Designing a minibinder for a LEA-2 domain protein from Myxococcales

How can a small protein hold a surface that is greasy in one place, polar in the next and charged at its edges? The target here is the Late embryogenesis abundant protein LEA-2 subgroup domain-containing protein from a Myxococcales bacterium, and its site mixes all three. Exposed strands offer backbone groups that want hydrogen-bond partners, aliphatic side chains that want cover, and a short helix with an acid at its start. No binding was measured for this document: every structure and every effect described is computed.

Target sequence: MQGFLLQDWTTIRMQFSIQSVIQTEANWLDLQDYQDATAWLELRECTIATGHTSLRFDYETAPTRDESMFRASAASPTFTATPPLLATSPDVQKLVLGNTVPLARWLRWKLIATAVGSSGVSDVTFRIAVAGNRVGGR

Starting design, a 65-residue minibinder: EHLFIADRRLESLEREGDRVYLYFEDAIIIQSYRDYRKYVEKMAERKGMSPEEFEEYIYRRYLRQ

The predicted pose of the binder on its target:
Amino acid sequence: MQGFLLQDWTTIRMQFSIQSVIQTEANWLDLQDYQDATAWLELRECTIATGHTSLRFDYETAPTRDESMFRASAASPTFTATPPLLATSPDVQKLVLGNTVPLARWLRWKLIATAVGSSGVSDVTFRIAVAGNRVGGR
Amino acid sequence: EHLFIADRRLESLEREGDRVYLYFEDAIIIQSYRDYRKYVEKMAERKGMSPEEFEEYIYRRYLRQ
Repeated sequence: MQGFLLQDWTTIRMQFSIQSVIQTEANWLDLQDYQDATAWLELRECTIATGHTSLRFDYETAPTRDESMFRASAASPTFTATPPLLATSPDVQKLVLGNTVPLARWLRWKLIATAVGSSGVSDVTFRIAVAGNRVGGR
Repeated sequence: EHLFIADRRLESLEREGDRVYLYFEDAIIIQSYRDYRKYVEKMAERKGMSPEEFEEYIYRRYLRQ
């Protein structure tokens, strides 16, 4: 089992109109030699403003880097209220990848925000790690 | 140009201490300087230039005044 950072600590501060944010292509993970994987989402900060009803992370996979090929392989729990988070006690969510759509070569995160209002700012501070098993059991 | 996230165009950036603020039309992304440097190094390598050259290019086009 090998570990990778899909995303190191970052904050995304979103206007109410945002419905998604997609990880930079430069950092999409290449899982070419891996048969399965588990994602670890750490939330240090999560504020859901009245302009959004919910936030969640989709873990998308594709055989190529073409946008049209990406499909959600798994998703975090949907966050519908501002949880009480402390910097010293981040909320950690573990998720086996490949349950909905089998893992393909490329993996990226996509933040989904369900927009409903006309004002407000939502804020998330997060880190994502991925652990995977190599093909052939190395 | 889509820098730092795949689906939005970067408008400007600024550094404040150990943090880098990346401004988009409808979002702000805040990263540590260390993570910003990792991105710069990776993109520079991908583009066939030094990290210093790529960062100068970014600053010329996007540095907030």

In the starting model, binder strand residues I28 and I30 pair through their backbones with target R13 and T11, while I29 packs on target I12. A binder loop, I5 to R8, lies along target I18 to I22. The binder's first helix faces the target's short helix, where binder R46 forms a salt bridge with target E25. Each question below changes the best design so far, which at the outset is the starting design.

What happens with D26M plus I30T? D26, in a loop, pairs backbone to backbone with target Q15 and packs on Q15 and I18. I30 makes backbone hydrogen bonds to T10 and T11 and packs on T11.

Prediction: the pair is predicted to diminish binding sharply, so the starting design stays the best so far. Neither new side chain is placed with confidence. Losing a charge at 26 and greasy bulk at 30 may both matter, but the pair cannot separate them.

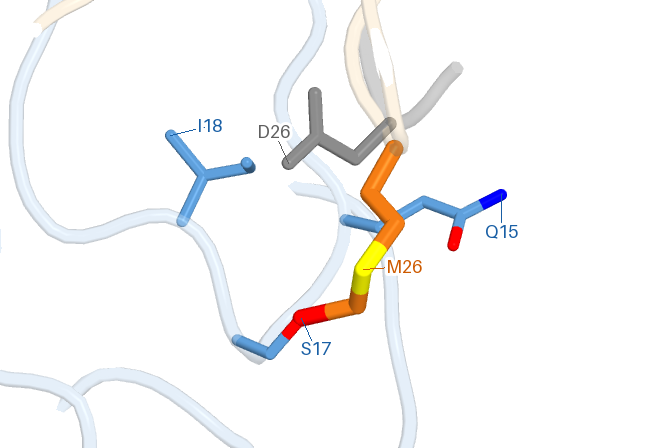
D26M near target Q15, S17 and I18, with the old side chain gray, the new one orange and the target's residues blue. Throughout, dashed lines are the polar contacts of just the one model drawn; some don't hold up in repeat predictions, and the text doesn't count them.

Now take I30L plus M43I. I30 is the strand residue just described; M43, on the helix, packs on target A26.

Prediction: this design is predicted to diminish binding, and it is set aside. L30 keeps both backbone hydrogen bonds but no longer packs on T11, and I43 only grazes A26. Poorer packing by both side chains is a plausible reason.

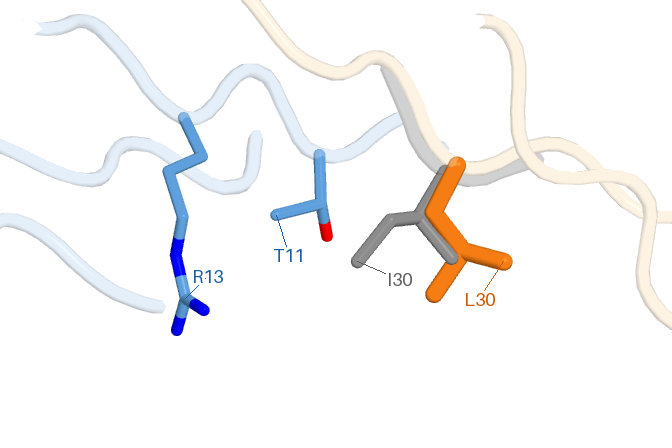
I30L beside target T11 and R13.

Does I28M alter the strand? I28 pairs with target R13 through its backbone, and its side chain has no notable target contact.

Prediction: binding is predicted to stay about the same, and the best design so far is unchanged. M28 keeps the backbone pairing and adds packing on R13. One flexible, nonpolar side chain seems to stand in for another.

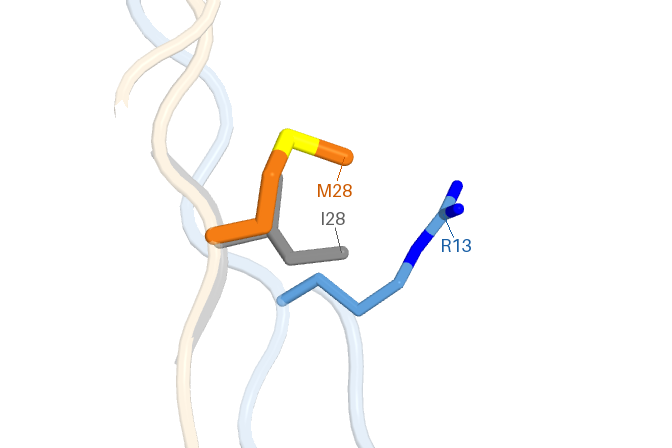
I28M beside target R13.

Consider Q31R plus D35E. Q31 lightly touches target T10. D35, on the helix, packs on target D8 despite the like charge nearby.

Prediction: little change in binding is predicted, and the mutations are not carried forward. R31 lightly touches Q7 and T10, while E35 keeps both the packing and the unfavorable proximity to D8. Since D35E preserves the charge, a small effect there would be unsurprising.

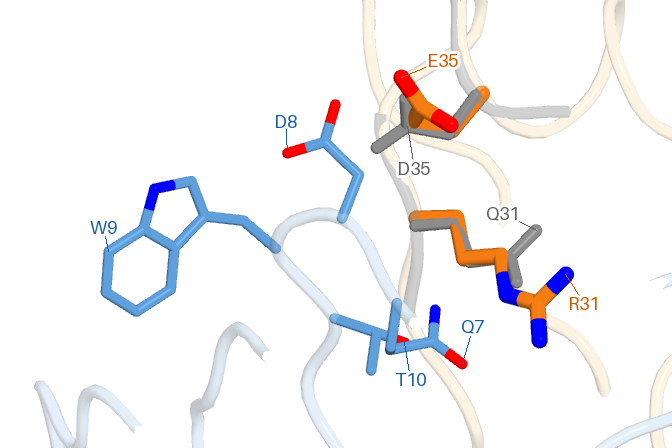
Q31R and D35E near target Q7, D8, W9 and T10.

What if position 28 becomes polar, as I28N? The residue replaced is again I28, paired with target R13 by its backbone.

Prediction: the mutation is predicted to diminish binding, so I28 stays. The backbone pairing survives, and binder R34 even gains a salt bridge with target D8, but I29 loses its packing on I12. A polar amide probably suits this position less well than a nonpolar side chain.

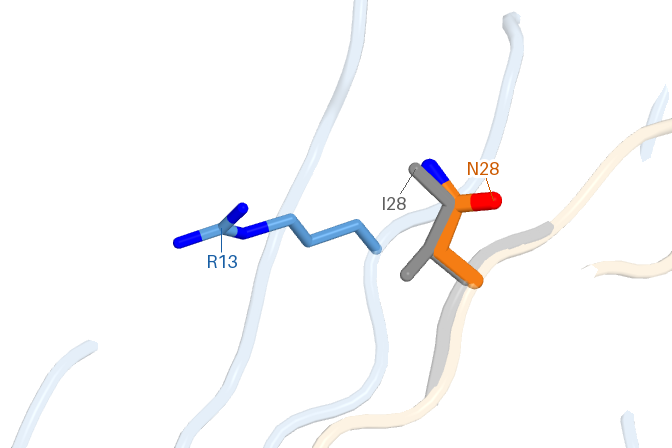
I28N beside target R13.

And if the same residue becomes aromatic, as I28Y?

Prediction: a large loss of binding is predicted, and the best design so far stands. The model does not settle on a reliable position for Y28. The larger ring, with its polar hydroxyl, may be hard to accommodate here.

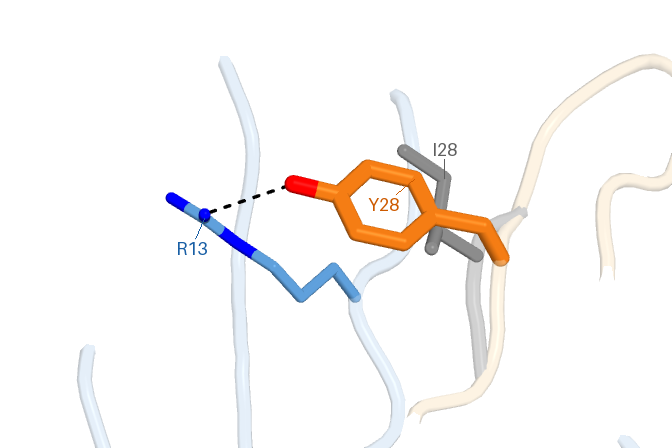
I28Y beside target R13.

Can a small strand residue be enlarged, as in A27W? A27 sits between D26 and I28 and makes only light contact with target R13 and I18.

Prediction: A27W is predicted to diminish binding greatly, and it is discarded. W27 packs on M14, Q19 and V21, yet R8 loses its hydrogen bond to the backbone of S20, D26 its packing on I18, and I29 its packing on I12. The large ring probably displaces neighboring contacts worth more than those it gains.

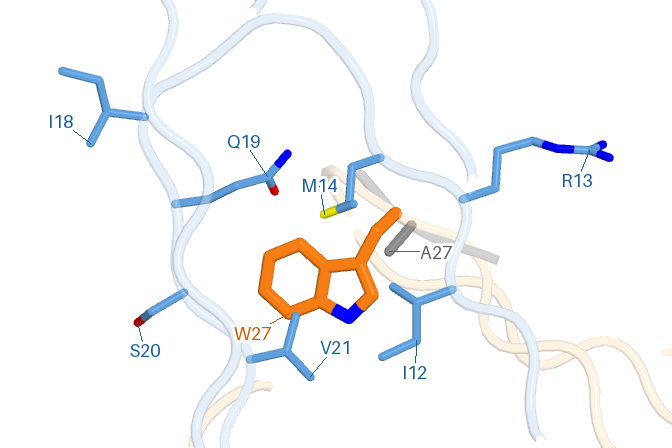
A27W among target I12, R13, M14, I18, Q19, S20 and V21.

Would an aromatic ring serve at position 30, in I30F? I30 has its two backbone hydrogen bonds and its packing on T11.

Prediction: binding is predicted to diminish, so I30 remains. F30 keeps all those contacts and adds packing on R13. The contacts therefore do not explain the loss; a poor fit for the bulkier ring is only a possibility.

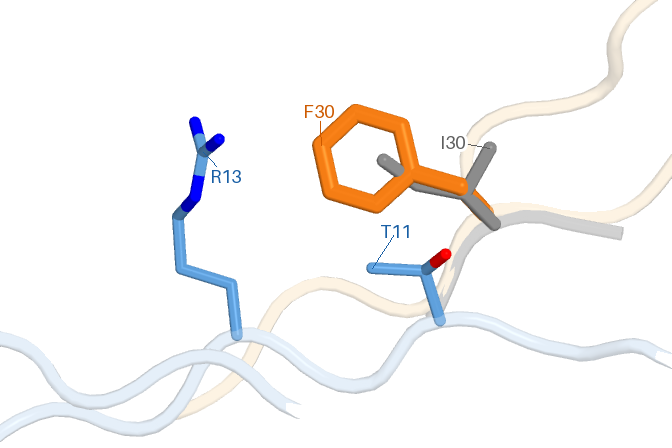
I30F beside target T11 and R13.

Next, R8V plus R46E. R8 packs on target I18 and hydrogen-bonds to the backbone of S20. R46, on the helix, has its salt bridge with target E25, although target R65 is close by.

Prediction: this pair is predicted to diminish binding and goes no further. V8 merely brushes I18, and E46 has no lasting target contact. Reversing the charge at 46 removes the attraction to E25, a likely cost, but R8V may contribute too.

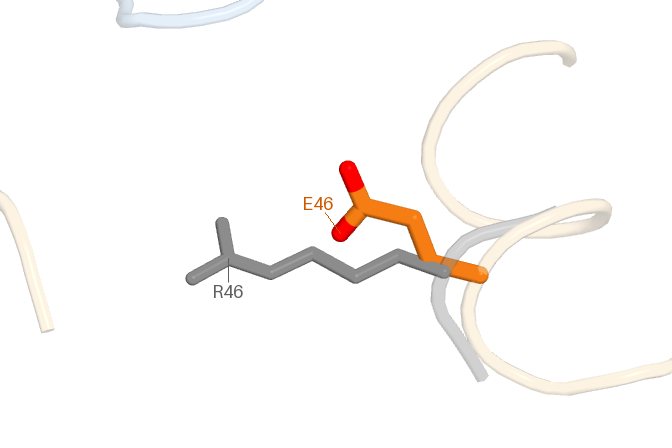
R46E, with the old binder laid onto the new pose and no target residue close enough to be drawn.

How does I5F plus I28V fare? I5 is a loop residue packed on target V21; I28 is the strand residue paired with R13.

Prediction: the pair is predicted to boost binding, and it becomes the best design so far. F5 still packs on V21, V28 keeps its backbone pairing, and F4 gains a backbone hydrogen bond to T24. The A6 contacts with I22 and the D7 packing on V21 disappear. A larger nonpolar surface at 5 may help, though neither mutation has been tested alone.

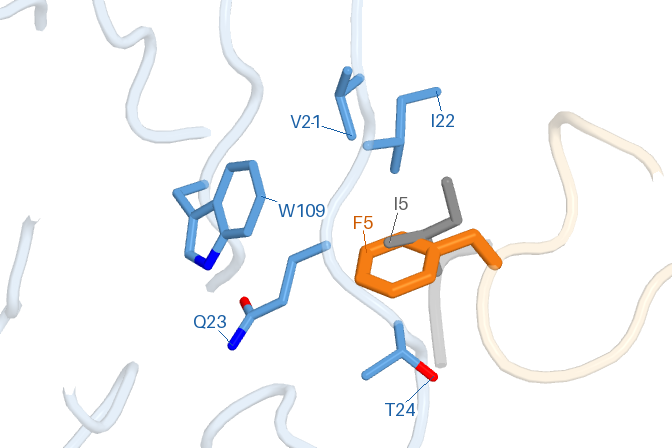
I5F near target V21, I22, Q23, T24 and W109.

From this new design, try I29V plus K42R. I29 packs on target I12, and K42, on the helix, packs on target A26.

Prediction: binding is predicted to diminish sharply, and both mutations are dropped. V29 only skims T10, T11 and I12. R42 hydrogen-bonds to N27 but gives up its packing on A26. The shorter V29 may cover I12 less well, but the pair leaves the blame open.

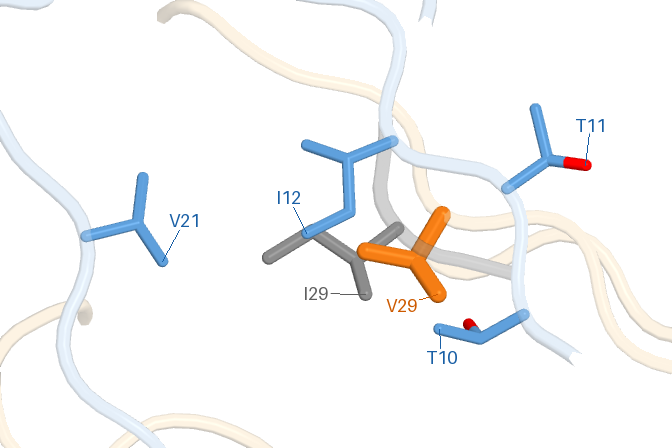
I29V near target T10, T11, I12 and V21.

What of D26N plus D35F? D26 pairs with target Q15 through its backbone and packs on I18; D35 now hydrogen-bonds to target Q7.

Prediction: the two together are predicted to diminish binding, so both aspartates stay. N26 keeps its contacts and adds a hydrogen bond to S17, while F35 packs on Q7 and D8. F35 cannot replace the lost side-chain hydrogen bond, which may count here.

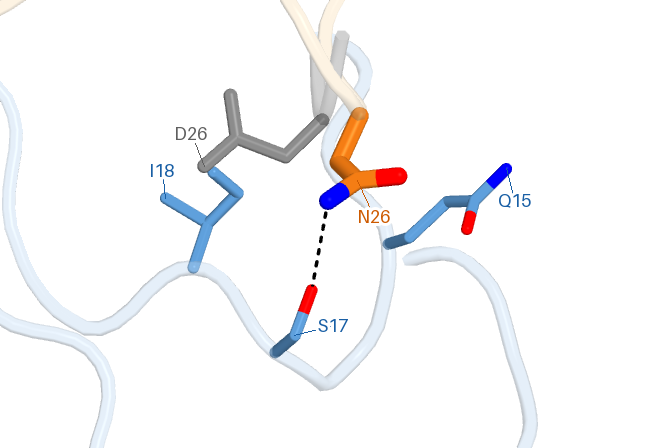
D26N near target Q15, S17 and I18.

Take K42F alone. K42 lies on the helix and packs on target A26.

Prediction: the mutation is predicted to boost binding, and K42F joins the best design so far. F42 packs on both E25 and A26, although D7 loses its hydrogen bond to the backbone of I22. The broad nonpolar ring probably covers this patch better than lysine's chain.

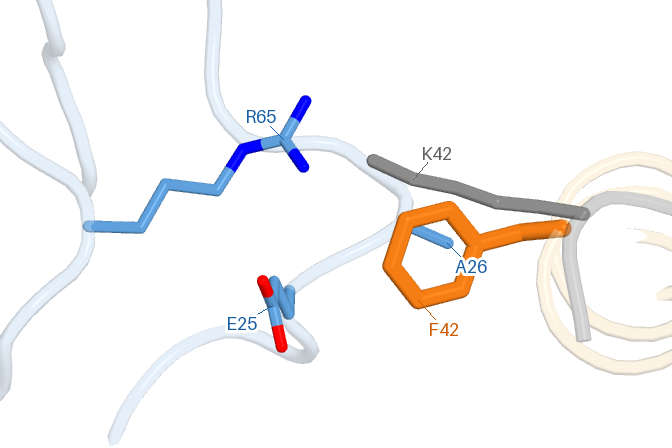
K42F near target E25, A26 and R65.

Can both positions go back, with V28I plus F42K? V28 pairs with target R13 through its backbone; F42 packs on E25 and A26.

Prediction: this reversal is predicted to diminish binding, so V28 and F42 are kept. I28 retains the pairing. K42 packs on A26 and hydrogen-bonds to its backbone, but the packing on E25 is gone. Losing the aromatic surface is a likely cause, pending V28I on its own.

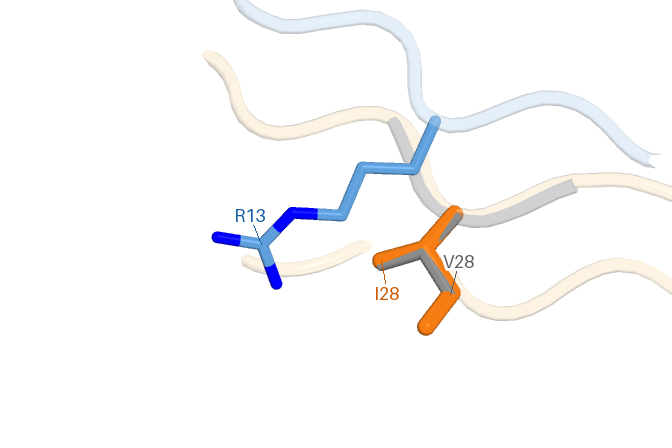
V28I beside target R13, from the design that also carries F42K.

So what does V28I do alone?

Prediction: essentially no change in binding is predicted, and V28 stays. I28 keeps the backbone pairing and adds packing on R13. The two aliphatic side chains look interchangeable, which points to F42K as the main cost in the previous pair.

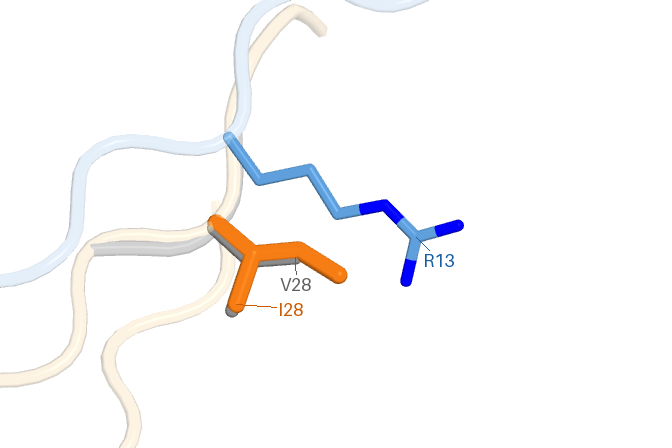
V28I alone beside target R13.

Consider D26Y plus D35Q. D26 pairs with target Q15 and packs on Q15 and I18; D35 hydrogen-bonds to target Q7.

Prediction: the design is predicted to diminish binding and is not adopted. Y26 keeps the old contacts, and Q35 gains hydrogen bonds to T10 and the backbone of W9, though S32 loses one to D8. More contacts do not bring a better prediction, and the contacts give no clear reason.

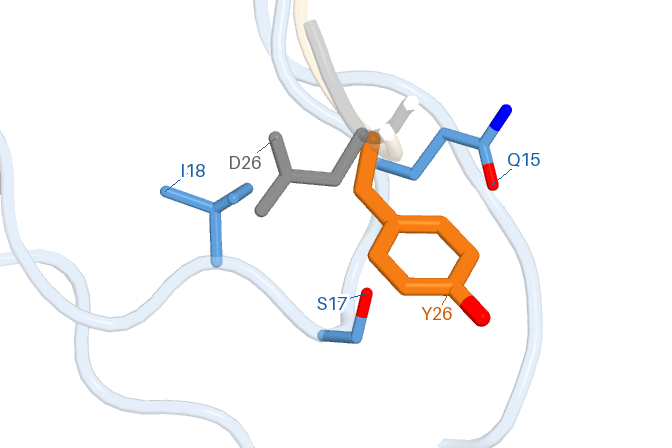
D26Y near target Q15, S17 and I18, from the design that also carries D35Q.

Does D26Y fare differently with D7N? D7 lightly touches target S20, V21 and I22; D26 has the contacts just described.

Prediction: this pair, too, is predicted to diminish binding, and the best design so far holds. N7 gains hydrogen bonds to S20 and to the backbones of S20 and I22, while Y26 keeps the contacts of D26. The contact changes again fail to explain the loss.

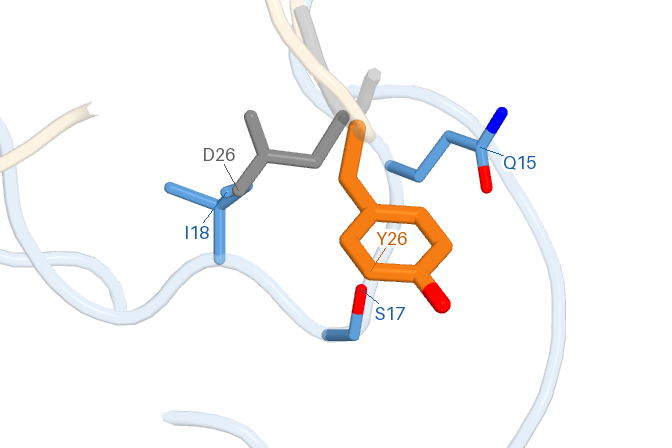
D26Y near target Q15, S17 and I18, from the design that also carries D7N.

Is a still larger ring useful on the helix, as F42W? F42 packs on target E25 and A26.

Prediction: binding is predicted to hold about level, so F42 stays. W42 packs on the same two residues, but R46 loses its salt bridge with E25. Either aromatic ring seems able to cover the patch.

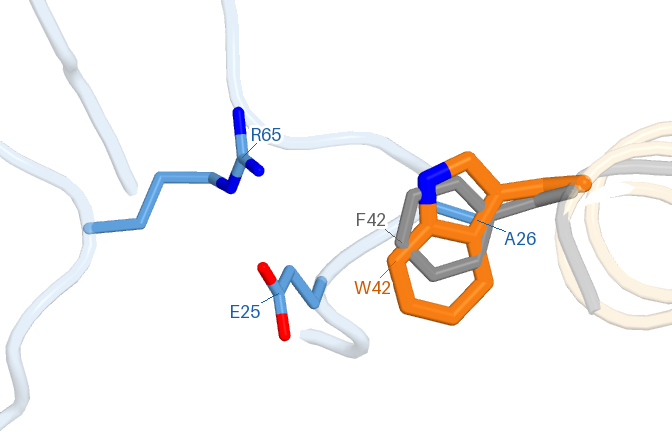
F42W near target E25, A26 and R65.

Now R8F plus K38M. R8, in the loop, lightly touches target I18, S20 and V21; K38, on the helix, lightly touches A26 and N27.

Prediction: the pair is predicted to boost binding and becomes the best design so far. F8 packs on I18 and V21, and M38 packs on N27. Nonpolar side chains probably suit these contacts better than charged ones, but the two contributions remain unseparated.

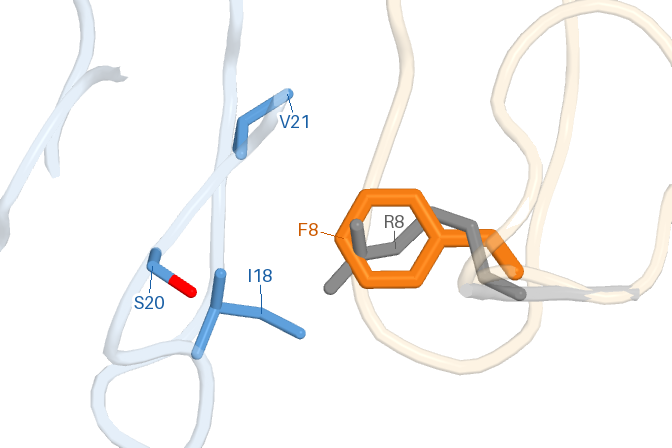
R8F near target I18, S20 and V21.

That design is the overall best, predicted to bind far better than the starting design. It carries I5F, R8F, I28V, K38M and K42F.

Final design: EHLFFADFRLESLEREGDRVYLYFEDAVIIQSYRDYRMYVEFMAERKGMSPEEFEEYIYRRYLRQ

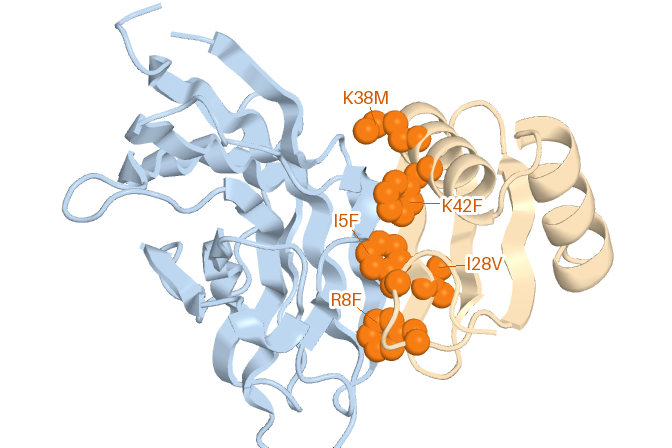
The whole final complex, with the target pale blue, the binder pale orange and the side chains that differ from the start shown as orange spheres.

What does this target want from a binder? On the strand, the predictions favor backbone pairing with target R13 and T11 and modest aliphatic side chains. Position 28 tolerates I, V or M but not N or Y. Position 30 favors I over F; L and T also appear only in weaker designs, each beside a second mutation. Position 27 favors a small residue over W. I29 is worth keeping over target I12, though I29V was tried only with K42R.

In the loop, the predictions favor phenylalanine at 5 and 8, facing V21, W109 and I18. Each arrived with a partner, so its own share is uncertain; because 28 accepts I or V equally, I5F is the likelier source of its pair's gain. On the helix, F42 has the clearest support: an aromatic ring over target E25 and A26, with W about as good and K worse. M38 over N27 is promising but untested alone.

Charge still has a place. The predictions favor keeping R46 near target E25 and avoiding an acid there, although the loss of that salt bridge in F42W is not costly overall. They also favor keeping D26 and an acid at 35, since M, N and Y at 26, and F and Q at 35, appear only in weaker combinations. The broader lesson is to avoid bulk inside the paired strand, place nonpolar surface on the loop and helix, and not treat added contacts as proof of better binding.